Designing a minibinder for CymR

A histidine sits beside a tyrosine on one helix of the HTH-type transcriptional regulator CymR, in a site that also takes in a nearby loop and the start of the chain. Our task is to fit a 77-residue helical minibinder to this surface. All structures and binding effects here are computed rather than measured, and they could be mistaken.

The target sequence is: MKISTKGRYGLTIMIELAKKHGEGPTSLKSIAQTNNLSEHYLEQLVSPLRNAGLVKSIRGAYGGYVLGSEPDAITAGDIIRVLEGPISPVEVLEDEEPAKRELWIRIRDAVKEVLDSTTLEDLASYTDGEQEAYMFYI

The starting binder is: SSAARTAKRKRYAEEFYRIMLAMVRRELGEDAAREFKEEASKILDRFLSEDEPSEADLSSLYGAIAKIFDDLDYARQ

Co-folded model of the target and the binder:
């Protein structure tokens, strides 16, 4: 698995929704304009996110999208698994030497730990007046 | 109409290309942007030359162009 443009765009959608959490629905048009991204491409990413319950659609003239859960209950790992599939940065071969196989598993587990310990709340608050180093790759 | 749908799909394809090229240039530099342009323009030109490209053809174009960026990004690790 690699973090592709699907993962990057998907994280952008989710971060923008988290920033506006509690302020009503957000349109994909506004997300696209704010981030200079393709609205039509974002529309294609929303379907799997909605099907997984990570976002909800709100109908009507003032409709749009909201998060499906609180920002601190959604992790980067949840989002990436929906859009990219299982987190496996290095393929672990069945016949690989035990020492190398253990190394690849440790790398996989380290990547999973970063993704699963990083909440959407963490990502949305990154520029909250502090300049801290984050381990995020967006 | 068929013509209106075709025009819209071709406009979307051109827009996506320009946005992705700008992203490649900004994040990966001018050398990567030149490589991206060389390969992605072939995909765009083929799509624009079709009489009635489908929505599936447009989605395939998105995937192919995005993959070029992803490959360039990966190669620079």
């Amino acid at each position: 698995m690699k973090i592709s443009t699907k993962g990057r765009y998907g994280l952008t959608i989710m971060i923008e929704l988290a920033k506006k959490h509690g302020e009503g629905p957000t349109s994909l048009k506004s997300i696209a304009q704010t981030n200079n991204l393709s609205e039509h491409y974002l529309e294609q990413l929303v379907s799997p996110l909605r099907n997984a319950g990570l976002v909800k659609s709100i109908r009507g003239a003032y409709g749009g999208y909201v998060l499906g859960s609180e920002p601190d209950a959604i992790t980067a790992g949840d989002i990436i698994r929906v859009l990219e599939g299982p987190i496996s940065p290095v393929e672990v071969l069945e016949d690989e030497e035990p020492a190398k196989r253990e190394l690849w598993i440790r790398i996989r587990d380290a990547v999973k730990e970063v993704l699963d310990s990083t909440t959407l709340e963490d990502l949305a608050s990154y520029t909250d007046g502090e300049q801290e180093a984050y381990m995020f790759y967006i | 109409s068929s013509a209106a749908r075709t025009a819209k799909r071709k406009r979307y394809a051109e827009e996506f290309y320009r946005i992705m090229l700008a992203m490649v240039r900004r994040e990966l530099g001018e050398d990567a942007a030149r490589e991206f342009k060389e390969e992605a323009s072939k995909i765009l030109d083929r799509f624009l030359s079709e009489d009635e490209p489908s929505e599936a053809d447009l989605s395939s174009l998105y995937g192919a162009i995005a993959k070029i960026f992803d490959d360039l990004d990966y190669a620079r690790q």

From binder helix 1, Y12 rests against the target's H40, F16 against its Y41, I19 against its L37 and S38, and M23 against its Y9 and L37. From helix 3, E55, L58, S59 and Y62 gather around target H40 and Q44, while D70 and Y74 reach the start of CymR's chain. E27 and D73 form salt bridges with target R8. Residues belong to the binder unless marked as the target's, and each mutant is built from and compared with the current lead, the best design so far.

True or false: making Y12L, A66L and F69K together changes binding very little? False; predicted binding deteriorates sharply. In the starting design, Y12 lies against target H40, while A66 and F69 only graze target T5. The mutant trades away two aromatic rings and enlarges a small side chain, but it cannot be placed reliably on CymR, so the cause stays open.

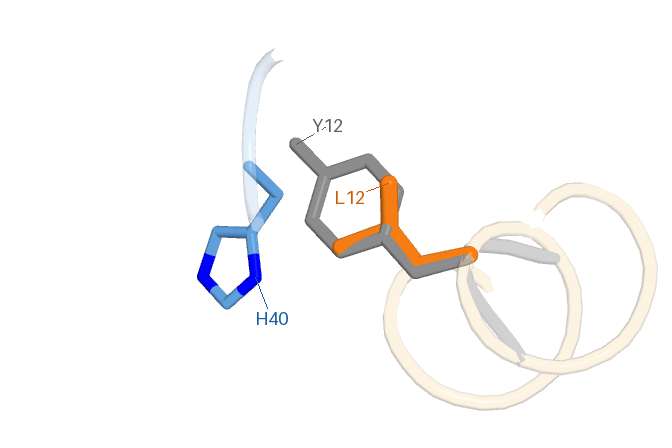
Y12L is overlaid on the earlier pose beside target H40, with the old side chain gray, the new one orange and the target blue. These views use one predicted model apiece and draw its polar contacts as dashes; the description keeps to bonds found in a majority of the models.

Judge A66L alone: does binding drop? Yes, it is predicted to drop, though less steeply. Alanine in helix 3 just brushes target T5, and the leucine mutant has no dependable binding mode. Perhaps the extra bulk is awkward among these particular neighbors.

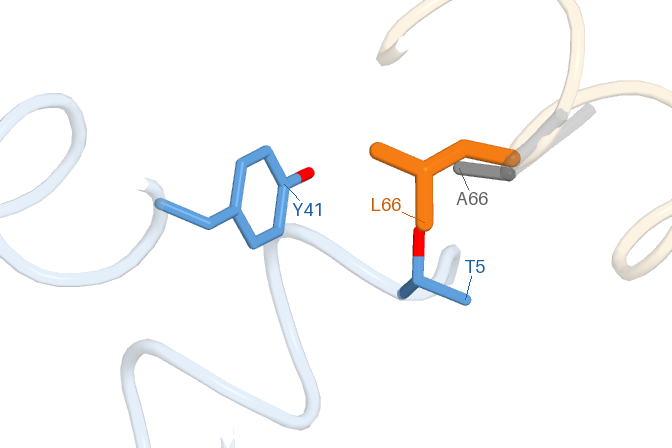
A66L is superimposed on the earlier pose near target T5 and Y41.

Would M20E with F69K be a step backward? No, the model calls it a step forward. Methionine and phenylalanine hardly reach target T5, whereas E20 and K69 both hydrogen-bond to target Y9, with E20 also leaning against it. Polar partners plausibly suit the tyrosine hydroxyl better, though neither replacement can claim the gain alone. This mutant becomes the current lead.

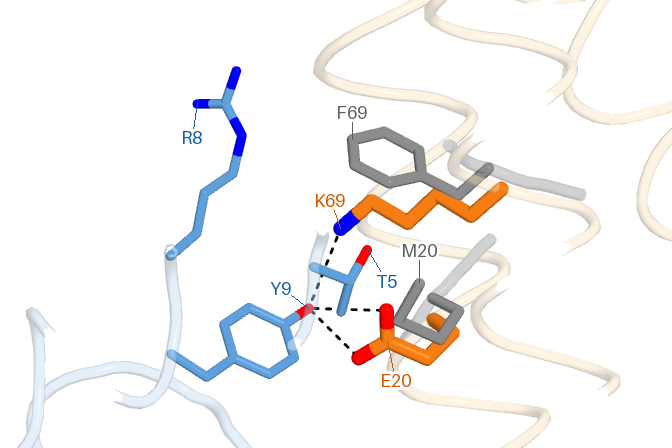
M20E and F69K appear with target T5, R8 and Y9.

How would L58H, A66L and Y74Q change the interaction? They would weaken it greatly, by prediction. In the current lead, L58 meets the target's H40, A66 its T5 and Y74 its K2. These replacements alter packing all along helix 3, and without a trustworthy pose we cannot divide the blame.

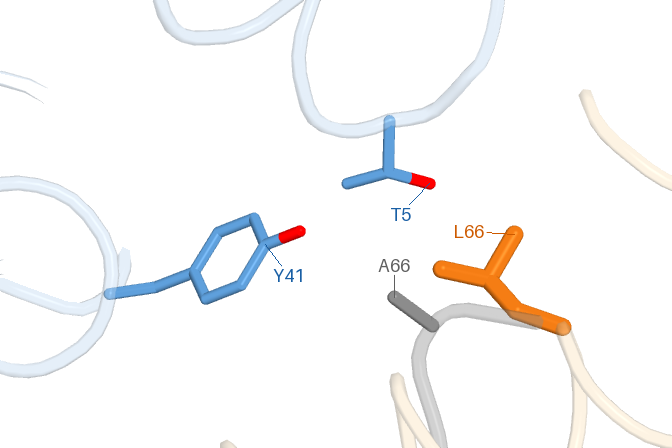
A66L is shown beside target T5 and Y41.

Is it true that Y12D, E20K and K69F make little difference? No; computed binding deteriorates badly, and the binder's placement becomes uncertain. The ring that meets target H40 is gone, and both hydrogen-bond partners of target Y9 change, one reversing its charge and the other losing its polar group. Either disturbance could be costly.

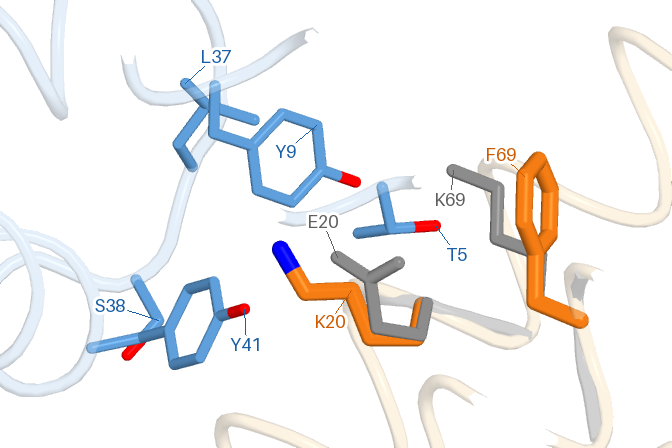
E20K and K69F are laid onto the earlier pose near target T5, Y9 and Y41.

Consider E55H with L58S: does binding fall? Yes, it falls a long way in the model. E55 hydrogen-bonds to target H40 and Q44 in the current lead, and L58 sits against that same histidine. No clear pose emerges for the mutant, but histidine may be a poor stand-in for the carboxylate, and serine offers little of leucine's nonpolar surface.

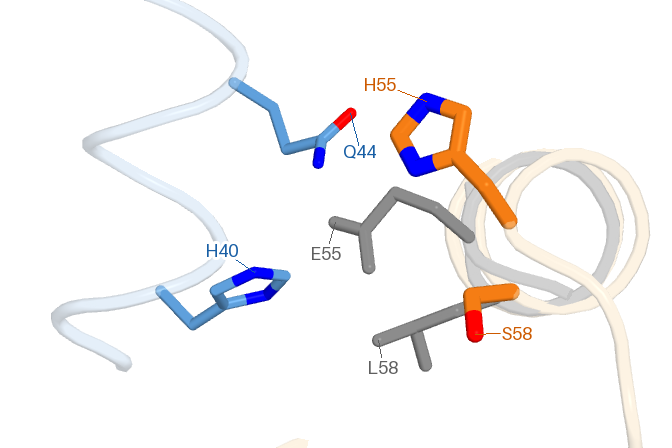
E55H and L58S are overlaid on the earlier pose by target H40 and Q44.

Would E39K set this binder back? No, predicted binding moves forward, and the replacement joins the current lead. Position 39 lies in helix 2 and makes no lasting contact with CymR as either glutamate or lysine. The contacts do not explain the gain; an effect on the binder's overall charge or fold is only a guess.

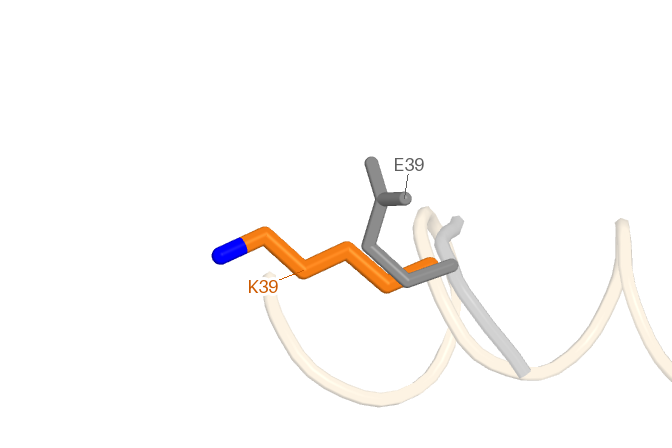
E39K is shown with no target residue near enough to draw.

What would F16V, A66S and D70T do to the interaction? They are expected to weaken it severely. F16 lies against target Y41 and A66 against target T5, while D70 touches target S4 and hydrogen-bonds to target T5, including its backbone. The mutant has no convincing placement, possibly because it gives up both an aromatic ring and a carboxylate.

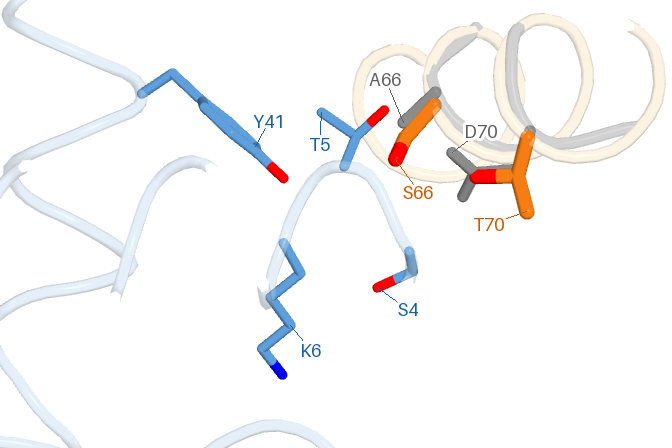
D70T and A66S are set on the earlier pose near target S4, T5, K6 and Y41.

True or false: A4S, E20K and M23E leave binding much as it is? False; modelled binding gets far worse. A4 has no regular partner on CymR, M23 skims target Y9 and L37, and E20 hydrogen-bonds to that tyrosine. The charge reversal at 20 is again a suspect, but it comes in company, and the new contacts are too uncertain to read.

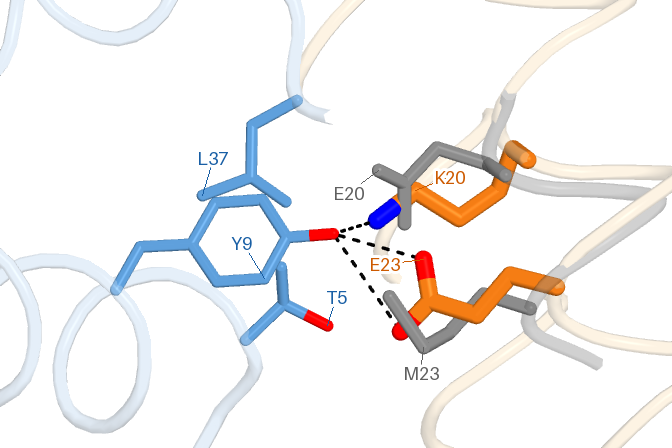
E20K and M23E appear with target T5, Y9 and L37.

Weigh up E55T, Y62L and D70T: does binding drop? Yes, the predicted drop is large. E55 is only marginally in touch with CymR in the current lead, but Y62 nestles against target H40, Y41 and Q44 and hydrogen-bonds to the histidine, and D70 holds target T5. Leucine has neither ring nor hydroxyl, which may be part of why the mutant finds no settled position.

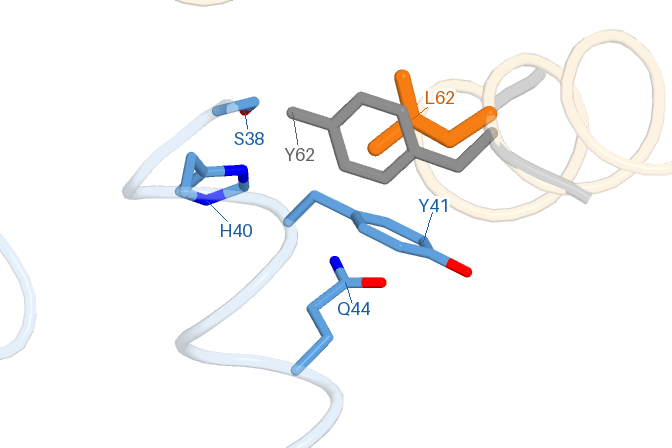
Y62L is superimposed on the earlier pose among target S38, H40, Y41 and Q44.

Would F16A, M23I and Y62H be a step backward? Yes, computed binding worsens greatly. M23 contributes little contact, but F16 and Y62 both press on target Y41. Cutting one ring back to a methyl group and shrinking the other probably undermines that packing, although the mutant gives no reliable structure to check.

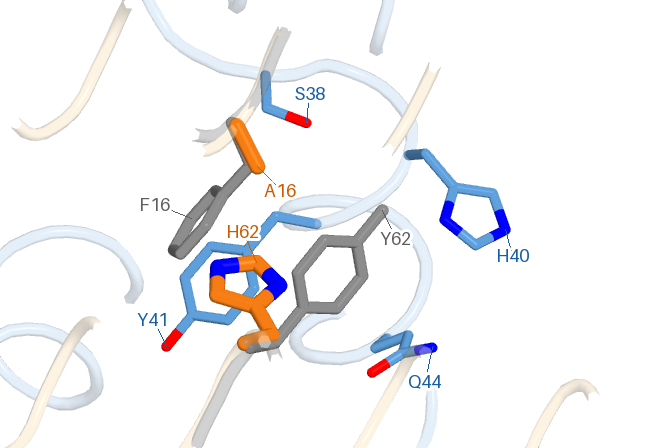
Y62H and F16A are laid onto the earlier pose by target H40, Y41 and Q44.

How would I19V change the interaction? It likely wouldn't, as predicted binding is about the same. Isoleucine reaches target L37 and S38, whereas valine, one carbon smaller, keeps only target L37. The longer reach along this loop seems dispensable, but with no gain the current lead keeps I19.

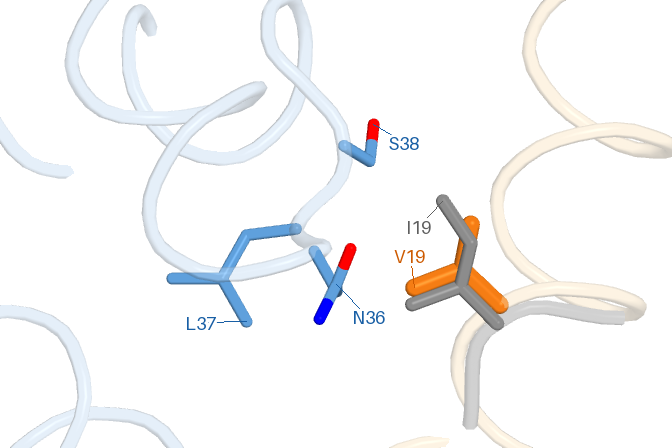
I19V is shown beside target N36, L37 and S38.

True or false: M23H, A66L and Y74D together have little effect? False; predicted binding improves, and all three enter the current lead. Where M23 skims target Y9 and L37, H23 rests on target N36 and hydrogen-bonds to its backbone. L66 keeps alanine's contact with target T5 and extends to target Y41. D74 stays against target K2 and adds a salt bridge, which tyrosine cannot offer.

Elsewhere, F16 picks up target S38 and K69 picks up target T5, while D73 loses its salt bridge to target R8. Recall that A66L alone hurts the starting design. Its new neighbors may accommodate it better, or its companions may outweigh its cost; this mutant cannot tell us which.

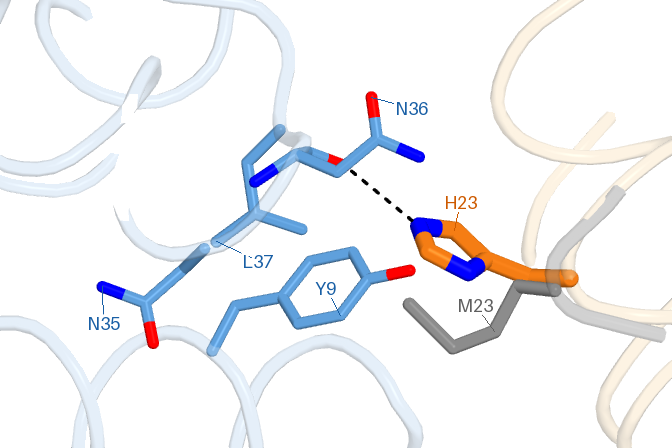
M23H appears with target Y9, N35, N36 and L37.

Judge the mutant with E55D, Y62R and D74L: does binding decline? Yes, steeply, according to the model, and no firm pose remains. Aspartate shortens the side chain that hydrogen-bonds to target H40 and Q44, arginine puts a flexible cation in place of the ring beside them, and leucine cannot form the salt bridge to target K2. Any of these might contribute.

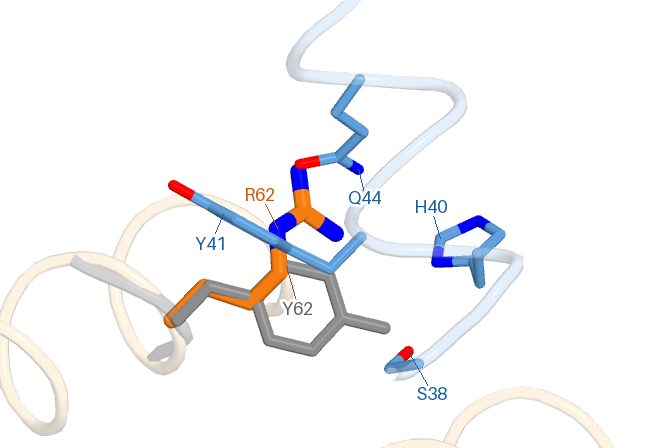
Y62R is overlaid on the earlier pose among target S38, H40, Y41 and Q44.

Would K69S alone be a setback? Yes, a major one for predicted binding. K69 lies along target T5 and hydrogen-bonds to target Y9, while the serine mutant cannot be positioned with any certainty. Serine can also form hydrogen bonds, so lysine's length, its charge or both appear to matter.

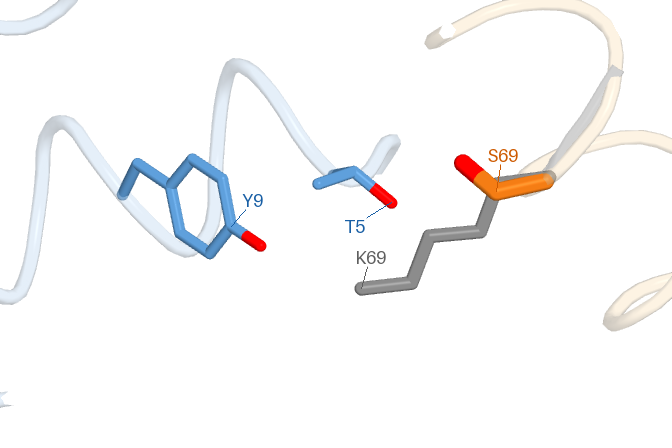
K69S is set on the earlier pose near target T5 and Y9.

How would Y62T affect the interaction? It would weaken it greatly in the model. Threonine still touches target Y41 but loses tyrosine's packing with target H40 and Q44 and its hydrogen bond to the histidine. E55 and S59 also lose their hydrogen bonds to target Q44. A hydroxyl alone is apparently not enough: the ring seems to provide reach and to support the surrounding contacts.

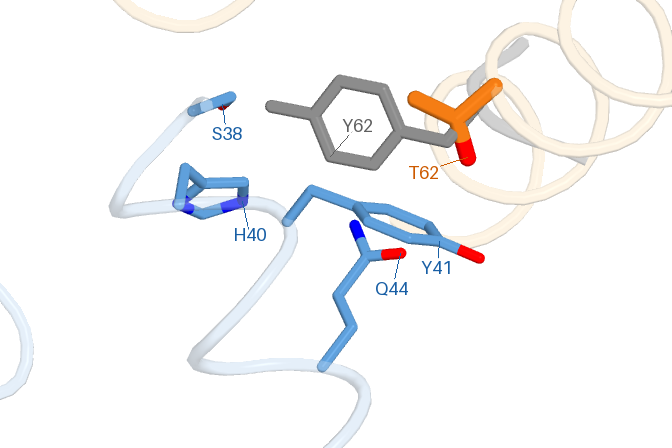
Y62T is shown among target S38, H40, Y41 and Q44.

Is it true that F16L changes binding very little? No; expected binding deteriorates sharply. Phenylalanine fits against target S38 and Y41, and with leucine the binding mode is unresolved. Both side chains are hydrophobic, which suggests that this spot calls for the size or flat face of the ring.

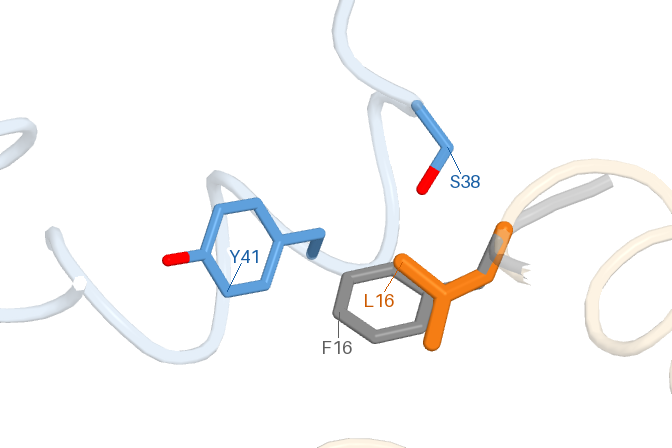
F16L appears beside target S38 and Y41.

Take E20M, H23E and K69G together: does binding drop? Yes, computed binding drops heavily. The current lead uses these positions to hold target Y9, N36 and T5. In the mutant, none keeps a stable contact and the binder shifts on CymR, so this polar group may help set its position.

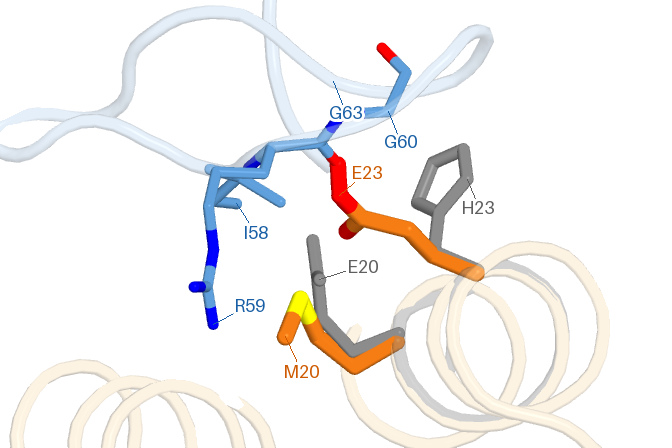
H23E and E20M are shown with the old binder laid onto the new pose, near target I58, R59, G60 and G63.

Would F16V, Y62S and D70I be a step backward? Yes, predicted binding is much worse, with no credible placement. The rings that flank target Y41 both disappear, and isoleucine's side chain cannot reproduce the hydrogen bonding of D70 to target T5. The single replacements at 16 and 62 suggest that ring loss could be enough, leaving the share of D70I unknown.

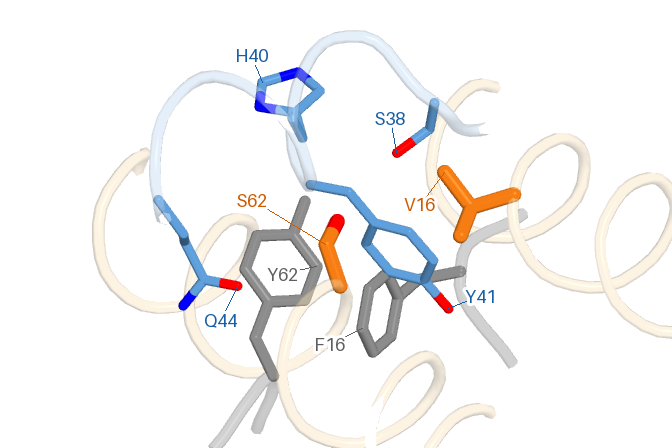
Y62S and F16V appear with target S38, H40, Y41 and Q44.

The best design overall carries M20E, M23H, E39K, A66L, F69K and Y74D. It is predicted to bind far better than the start, and its interface is modelled with confidence.

Its sequence is: SSAARTAKRKRYAEEFYRIELAHVRRELGEDAAREFKEKASKILDRFLSEDEPSEADLSSLYGAILKIKDDLDDARQ

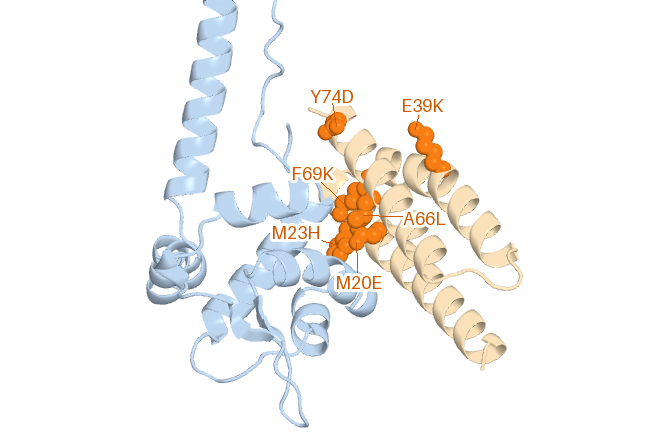
The whole final complex shows the target in pale blue and the binder in pale orange, with side chains that differ from the start as orange spheres.

So what does CymR want from a binder? The predictions most clearly favor phenylalanine at 16 against target S38 and Y41, tyrosine at 62 against target H40, Y41 and Q44, and a long lysine at 69 spanning target T5 and Y9. With less certainty, since the evidence comes from combined replacements, they favor glutamate at 20 for target Y9, histidine at 23 for the backbone of target N36, and aspartates at 70 and 74 for target T5 and K2. The same caution applies to keeping Y12, E55 and L58 around target H40.

The predictions accept isoleucine or valine at 19, prefer lysine to glutamate at 39 away from the interface, and support leucine at 66 only alongside the other retained replacements. Above all, they argue against trading the rings at 16 and 62 for smaller side chains or shortening K69, even when the substitute is similarly hydrophobic or polar.